User: The site centers on the target's only tryptophan, flanked by two methionines. The target is a rhodanese domain-containing protein from Bacteroidota, and the design is a 67-residue, two-helix minibinder.

Target: MSYENVNLKEATIIDVRTPGEFCMGCVDGSINIPLDQVPQKIEDFKNMKKPVVVCCASGGRSAQAVQFLEANGVQELYNGGRWNVVAMRMI

Starting design: SEEEIDALRAEFPRIMSRLDEEAERLYEALRREPSEEARRELEAHIGRARVLWDAMKAYLREAVRAQ

Folding the sequences together gives this model.
């Protein structure tokens, strides 16, 4: 699942790291939805502007979130991997 | 130059990843043995990391704009 052709400036970017991690640095304009809260947010994900790129520290948590959300009917999701790489690509 | 910008796009994430790893170590230490000193150290690290992140973003934005 690759986001290389996704227009990141048009995407909704979700960061599933902890709030503490998010405070250290994040993609400008991204929304923090910690991984443990994702199951309660399925409808929010369905209603978000697409495409949706999900990022985290190393790609593990974002892959879990994407897999879970796709299994629950959310479309146009991409695993963005490391938030700091995504952030640098957008600059 | 475009080569310098590409190098920064690779280097800055490596720096932040090291800061993330240090924060994890400090957090684990605080969880294992709570103290005011440990909490202050973690909070200071978080603050310093944020300042550095903001500076790296500003630097890269300027380098891209000047290209």

Reply: All structures and outcomes here are computed rather than measured, so real binding may differ. Residues are the binder's unless marked as the target's.

User: R50, on helix 2, touches target M24 and hydrogen-bonds to the backbone of target C23. Give me a call on R50V: keep, cut, or indifferent?

Reply: Cut; predicted binding worsens. Valine still meets target M24 but cannot supply the hydrogen bond, which probably explains the loss.

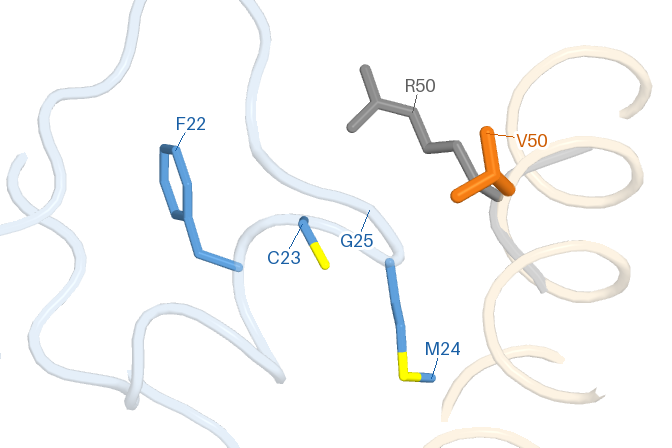
R50V near target C23 and M24, with the old side chain gray, the new one orange and target residues blue. Each close-up shows one of several predicted models, with close polar atoms joined by dashes; only those that persist from model to model count as bonds in the text.

User: R9, on helix 1, hydrogen-bonds to the backbones of target M88 and I91, and L60, on helix 2, rests against both residues. If I introduce R9Y+L60I, does binding go down?

Reply: Yes, it is predicted to drop. I60 keeps both contacts, but Y9 bonds only to target I91, and P13 loses target N84 and V85. That end of helix 1 may loosen, though neither replacement is isolated.

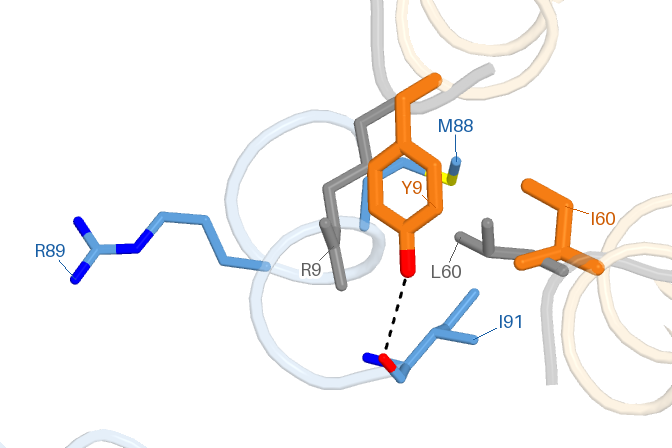
R9Y+L60I near target M88 and I91.

User: F12, like R9, lies against target M88. Should I prioritize R9L+F12Y when choosing which binders to make?

Reply: No, deprioritize it; computed binding falls. No reliable pose emerges, so blaming the loss of arginine's hydrogen bonds is only a guess.

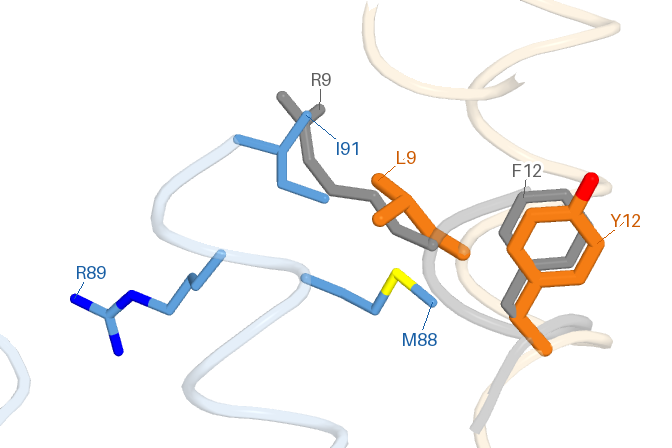
R9L+F12Y near target M88 and I91.

User: L19 grazes target M24, which R50 also contacts. Tell me what L19K+R50D does to affinity.

Reply: It lowers predicted affinity sharply, and the binder's placement becomes uncertain. Aspartate cannot donate arginine's hydrogen bond, and lysine puts charge beside a methionine; either could hurt.

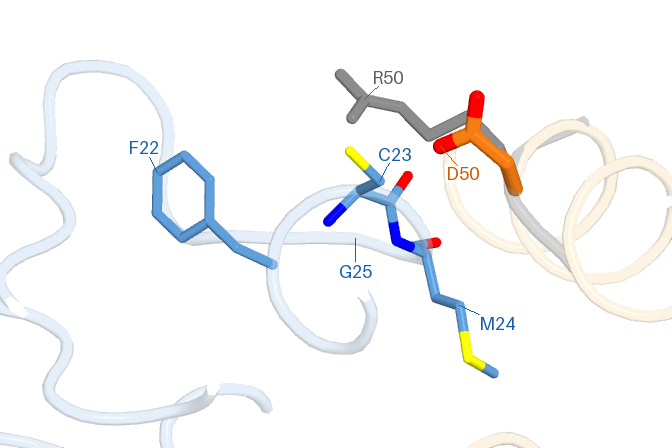
R50D near target C23 and M24, with the variant overlaid on the earlier pose.

User: A49, on helix 2, also touches target M24. Suppose A49S were present. Would this become a poorer binder?

Reply: No, it is modelled as about as good as before. Serine seems small enough to keep that contact, although W53 loses target N84. The start remains the best design so far.

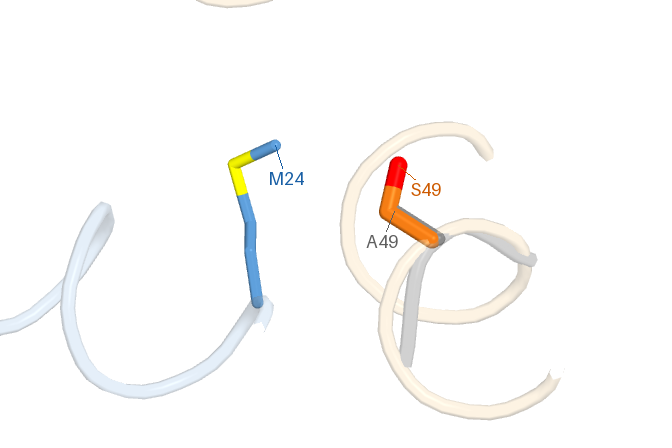
A49S beside target M24.

User: On helix 2, I46 meets target C23 and M24, while R61 forms a salt bridge with target D28 and touches target I91. What's I46M+R61G likely to do to binding?

Reply: Likely diminish it, by the prediction. Without a dependable pose, the contacts cannot say why.

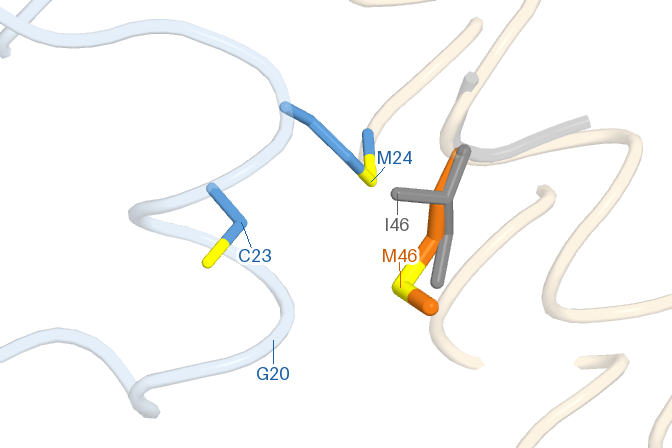
I46M near target G20, C23 and M24.

User: D20 skims target M24, W83 and N84; K57 pairs with target D28 and touches target I91. Keep, cut, or indifferent on D20G+K57F?

Reply: Cut; expected binding worsens greatly, and the pose is unresolved. Glycine may destabilize helix 1, and phenylalanine brings bulk in place of charge, but their effects cannot be separated.

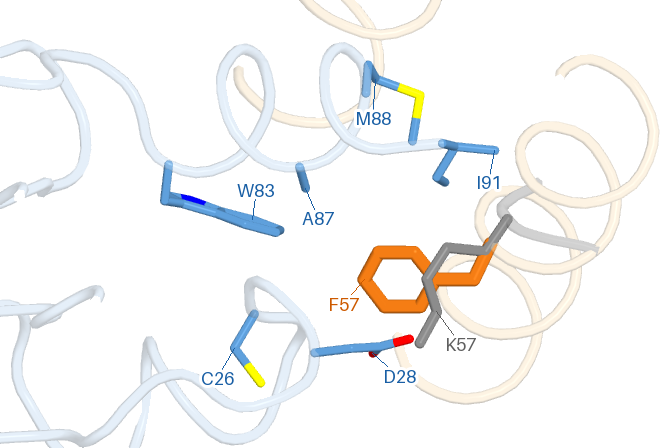
K57F near target D28, A87 and I91, with the variant overlaid on the earlier pose.

User: D20L+R50M changes two charged residues bordering target M24. Does binding go down?

Reply: Yes, predicted binding drops steeply. The new contacts are uncertain, but neither hydrophobic side chain can hydrogen-bond as the original could, which may matter.

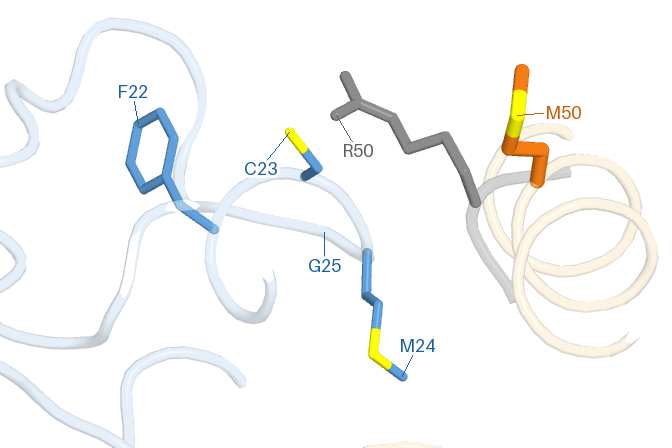
R50M near target C23 and M24, with the variant overlaid on the earlier pose.

User: P13, within helix 1, contacts target N84, V85 and M88, with a backbone hydrogen bond to the first. Should I prioritize P13Q?

Reply: Yes; computed binding rises greatly, making this the best design so far. Glutamine keeps the backbone bond and touches target V85 and M88. Elsewhere, D20 gains a salt bridge with target R17 and I46 reaches target G20, though W53 and R61 lose some contacts. Removing proline may let the helix settle more favorably.

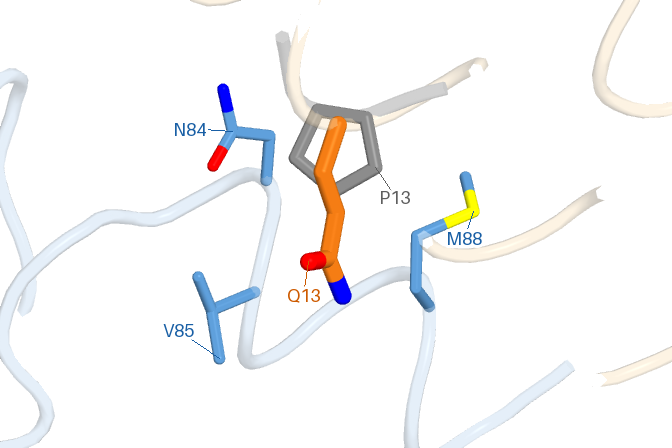
P13Q near target N84, V85 and M88.

User: On helix 1, F12 touches target M88 and A23 touches target M24. What does adding F12I+A23H do to affinity?

Reply: It raises predicted affinity, and both replacements join P13Q in the best design so far. Both old contacts survive, and histidine also reaches target G20. The wider coverage may help, but the credit belongs to the pair.

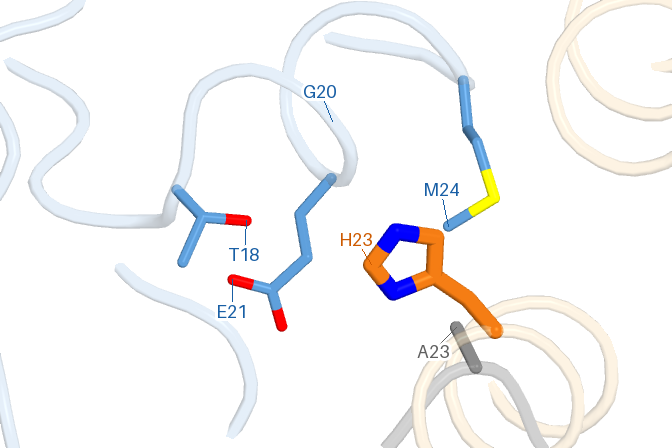
A23H near target G20 and M24.

User: Suppose H23W+R50V replaced that histidine and the arginine bonded to target C23. Would the binder be poorer?

Reply: Yes, far poorer in the prediction. Tryptophan spreads over target T18, G20, E21 and M24, while valine again forfeits the hydrogen bond. R50V is unfavorable alone, so tryptophan's share is unclear, but its extra contacts do not rescue the variant.

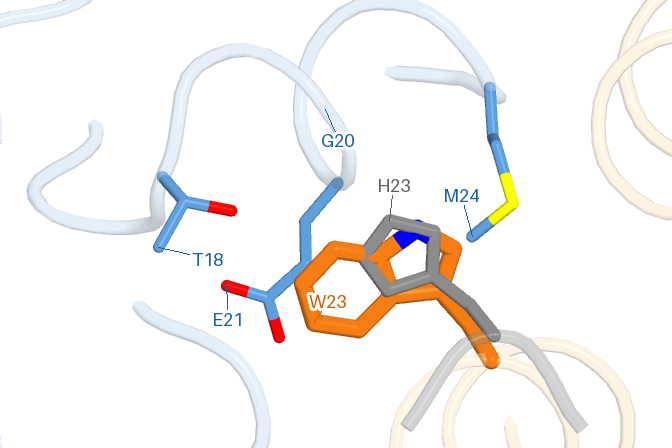
H23W near target T18, G20, E21 and M24.

User: A49 sits against target M24, and L60 against target M88 and I91. What's A49L+L60F likely to do?

Reply: It is expected to diminish binding greatly. The partners stay the same, so contacts alone do not explain it; one or both larger side chains may crowd the interface.

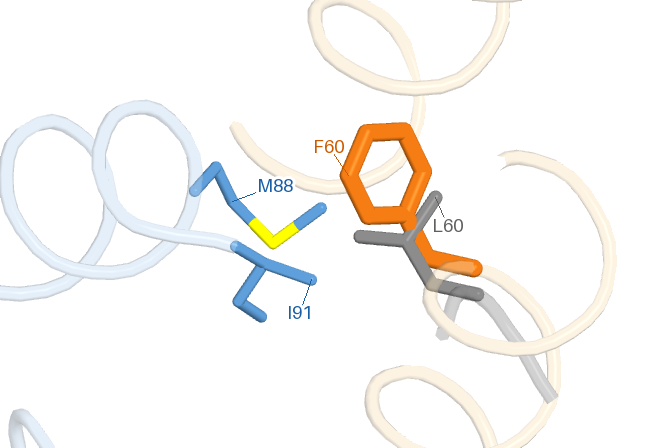
L60F beside target M88 and I91.

User: Next to that leucine, R61 still pairs with target D28. What's your call on L60R+R61E?

Reply: Cut; modelled binding is much worse. R60 touches target M88 and bonds to the backbone of target I91, but R9 loses its bond to target M88. E61 also puts negative charge near target D28, so repulsion plausibly contributes.

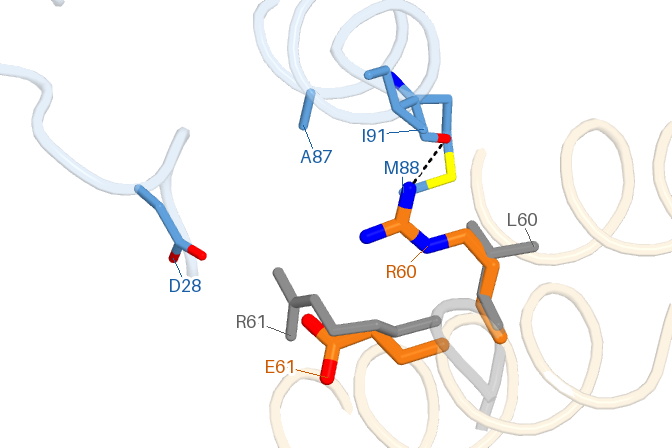
L60R+R61E near target D28, M88 and I91.

User: So if I remove that salt bridge with R61G alone, does binding go down?

Reply: No, it is predicted to hold steady, and the replacement is not carried forward. Glycine only brushes target I91, while R9 gains a bond to that residue's backbone. The bridge looks dispensable, which casts suspicion on I46M in the earlier pair, though the surrounding design differs.

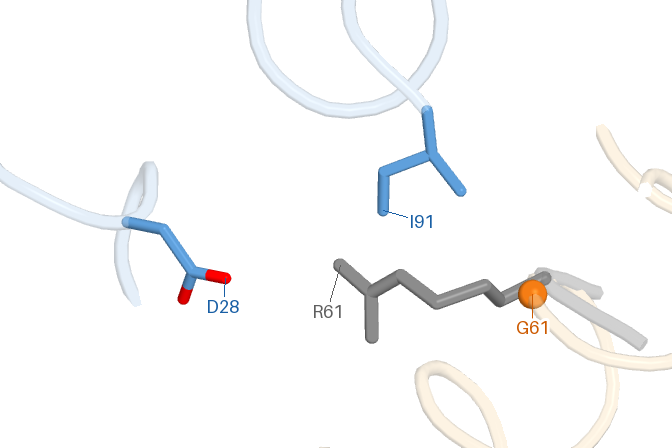
R61G near target D28 and I91.

User: K57 lies against target D28 and I91, forming a salt bridge with the aspartate. Should I prioritize K57N?

Reply: No; expected binding falls. Asparagine loses the bridge and hardly reaches target I91, so it may be too short and polar to replace lysine's packing.

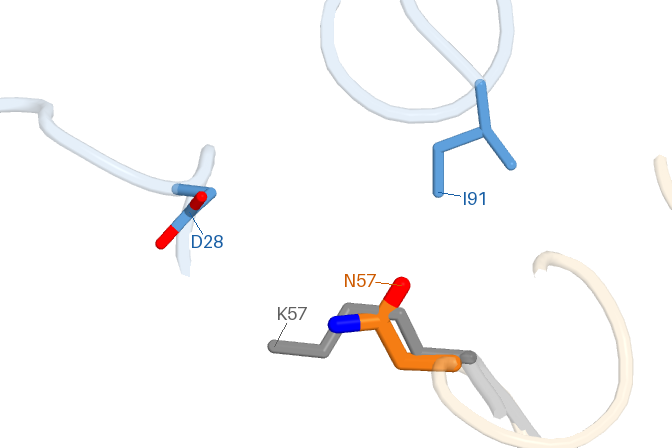
K57N near target D28 and I91.

User: R48 has no stable contact with the target. Tell me what R48G+K57V, changing that same lysine, does to affinity.

Reply: It leaves computed affinity about unchanged, so the best design so far stands. Valine loses the bridge but stays against target I91, suggesting that nonpolar contact can make up for charge here.

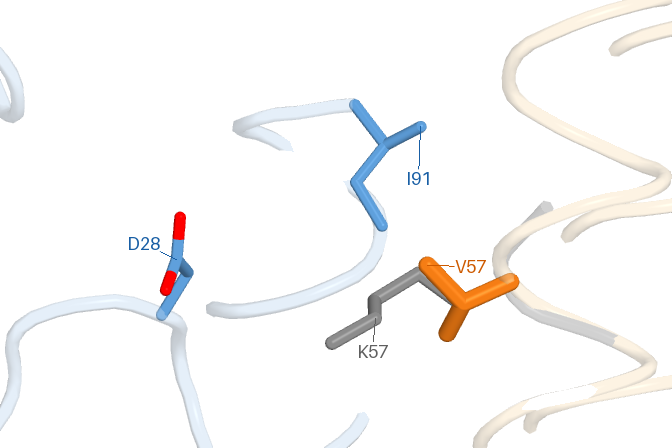
K57V near target D28 and I91.

User: Q13 now touches target N84, V85 and M88, and K57 still meets target D28 and I91. Would Q13I+K57V make a poorer binder?

Reply: No, a better one is predicted, and both replacements are kept. I13 contacts the same residues and makes a backbone hydrogen bond to target N84, while V57 touches target I91. Isoleucine may suit this largely nonpolar patch, and the previous variant hints that it drives the gain, but Q13I never appears alone.

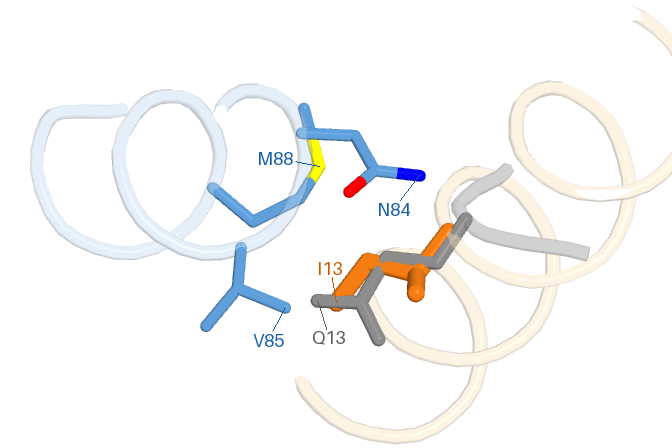
Q13I near target N84, V85 and M88.

User: On helix 2, V51 makes no lasting target contact and V64 just reaches target I91. What's V51R+V64I likely to do?

Reply: Likely nothing; predicted binding is similar, and neither is kept. I64 meets target I91 more fully, perhaps too peripherally to matter, and R51 finds no steady partner.

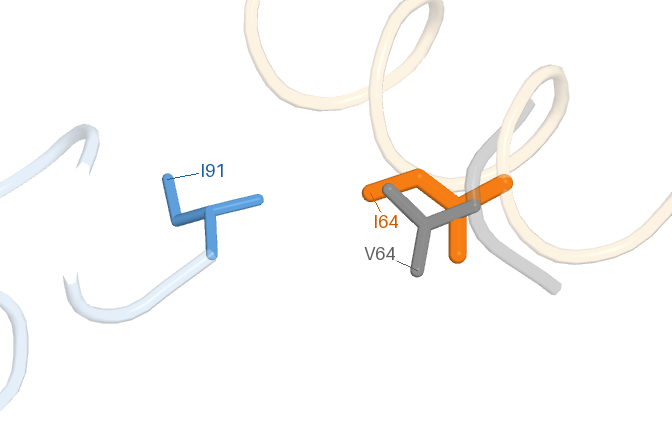
V64I beside target I91.

User: Which design is best overall?

Reply: The one carrying F12I+P13I+A23H+K57V, predicted to bind far better than the start, with a confidently modelled interface.

Final design: SEEEIDALRAEIIRIMSRLDEEHERLYEALRREPSEEARRELEAHIGRARVLWDAMVAYLREAVRAQ

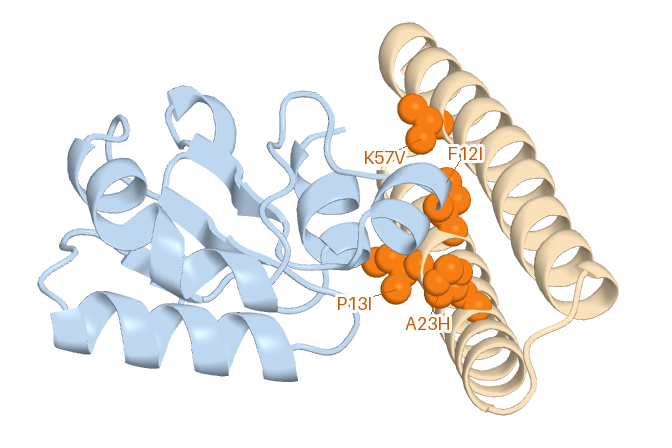
The final complex, with the target pale blue, the binder pale orange and the changed side chains as orange spheres.

User: What does this target want from a binder?

Reply: The predictions favor covering both target methionines: H23, I46 and a small residue at 49 around target M24, and I12, I13 and L60 around target M88. Between them, W53, never varied, lies against target W83. Position 13 does better with glutamine or isoleucine than proline, and position 57 seems to need a side chain that sits against target I91.

Polar contacts border this surface. Arginines at 9 and 50 bond to the target's backbone, S17 bonds to target R82 and N84, and D20 pairs with target R17. Salt bridges to target D28 appear optional. The predictions argue against valine at 50 and asparagine at 57. Less certainly, since these come from paired replacements, they also disfavor losing R9 or D20, adding bulk at 49 or 60, and placing negative charge beside target D28.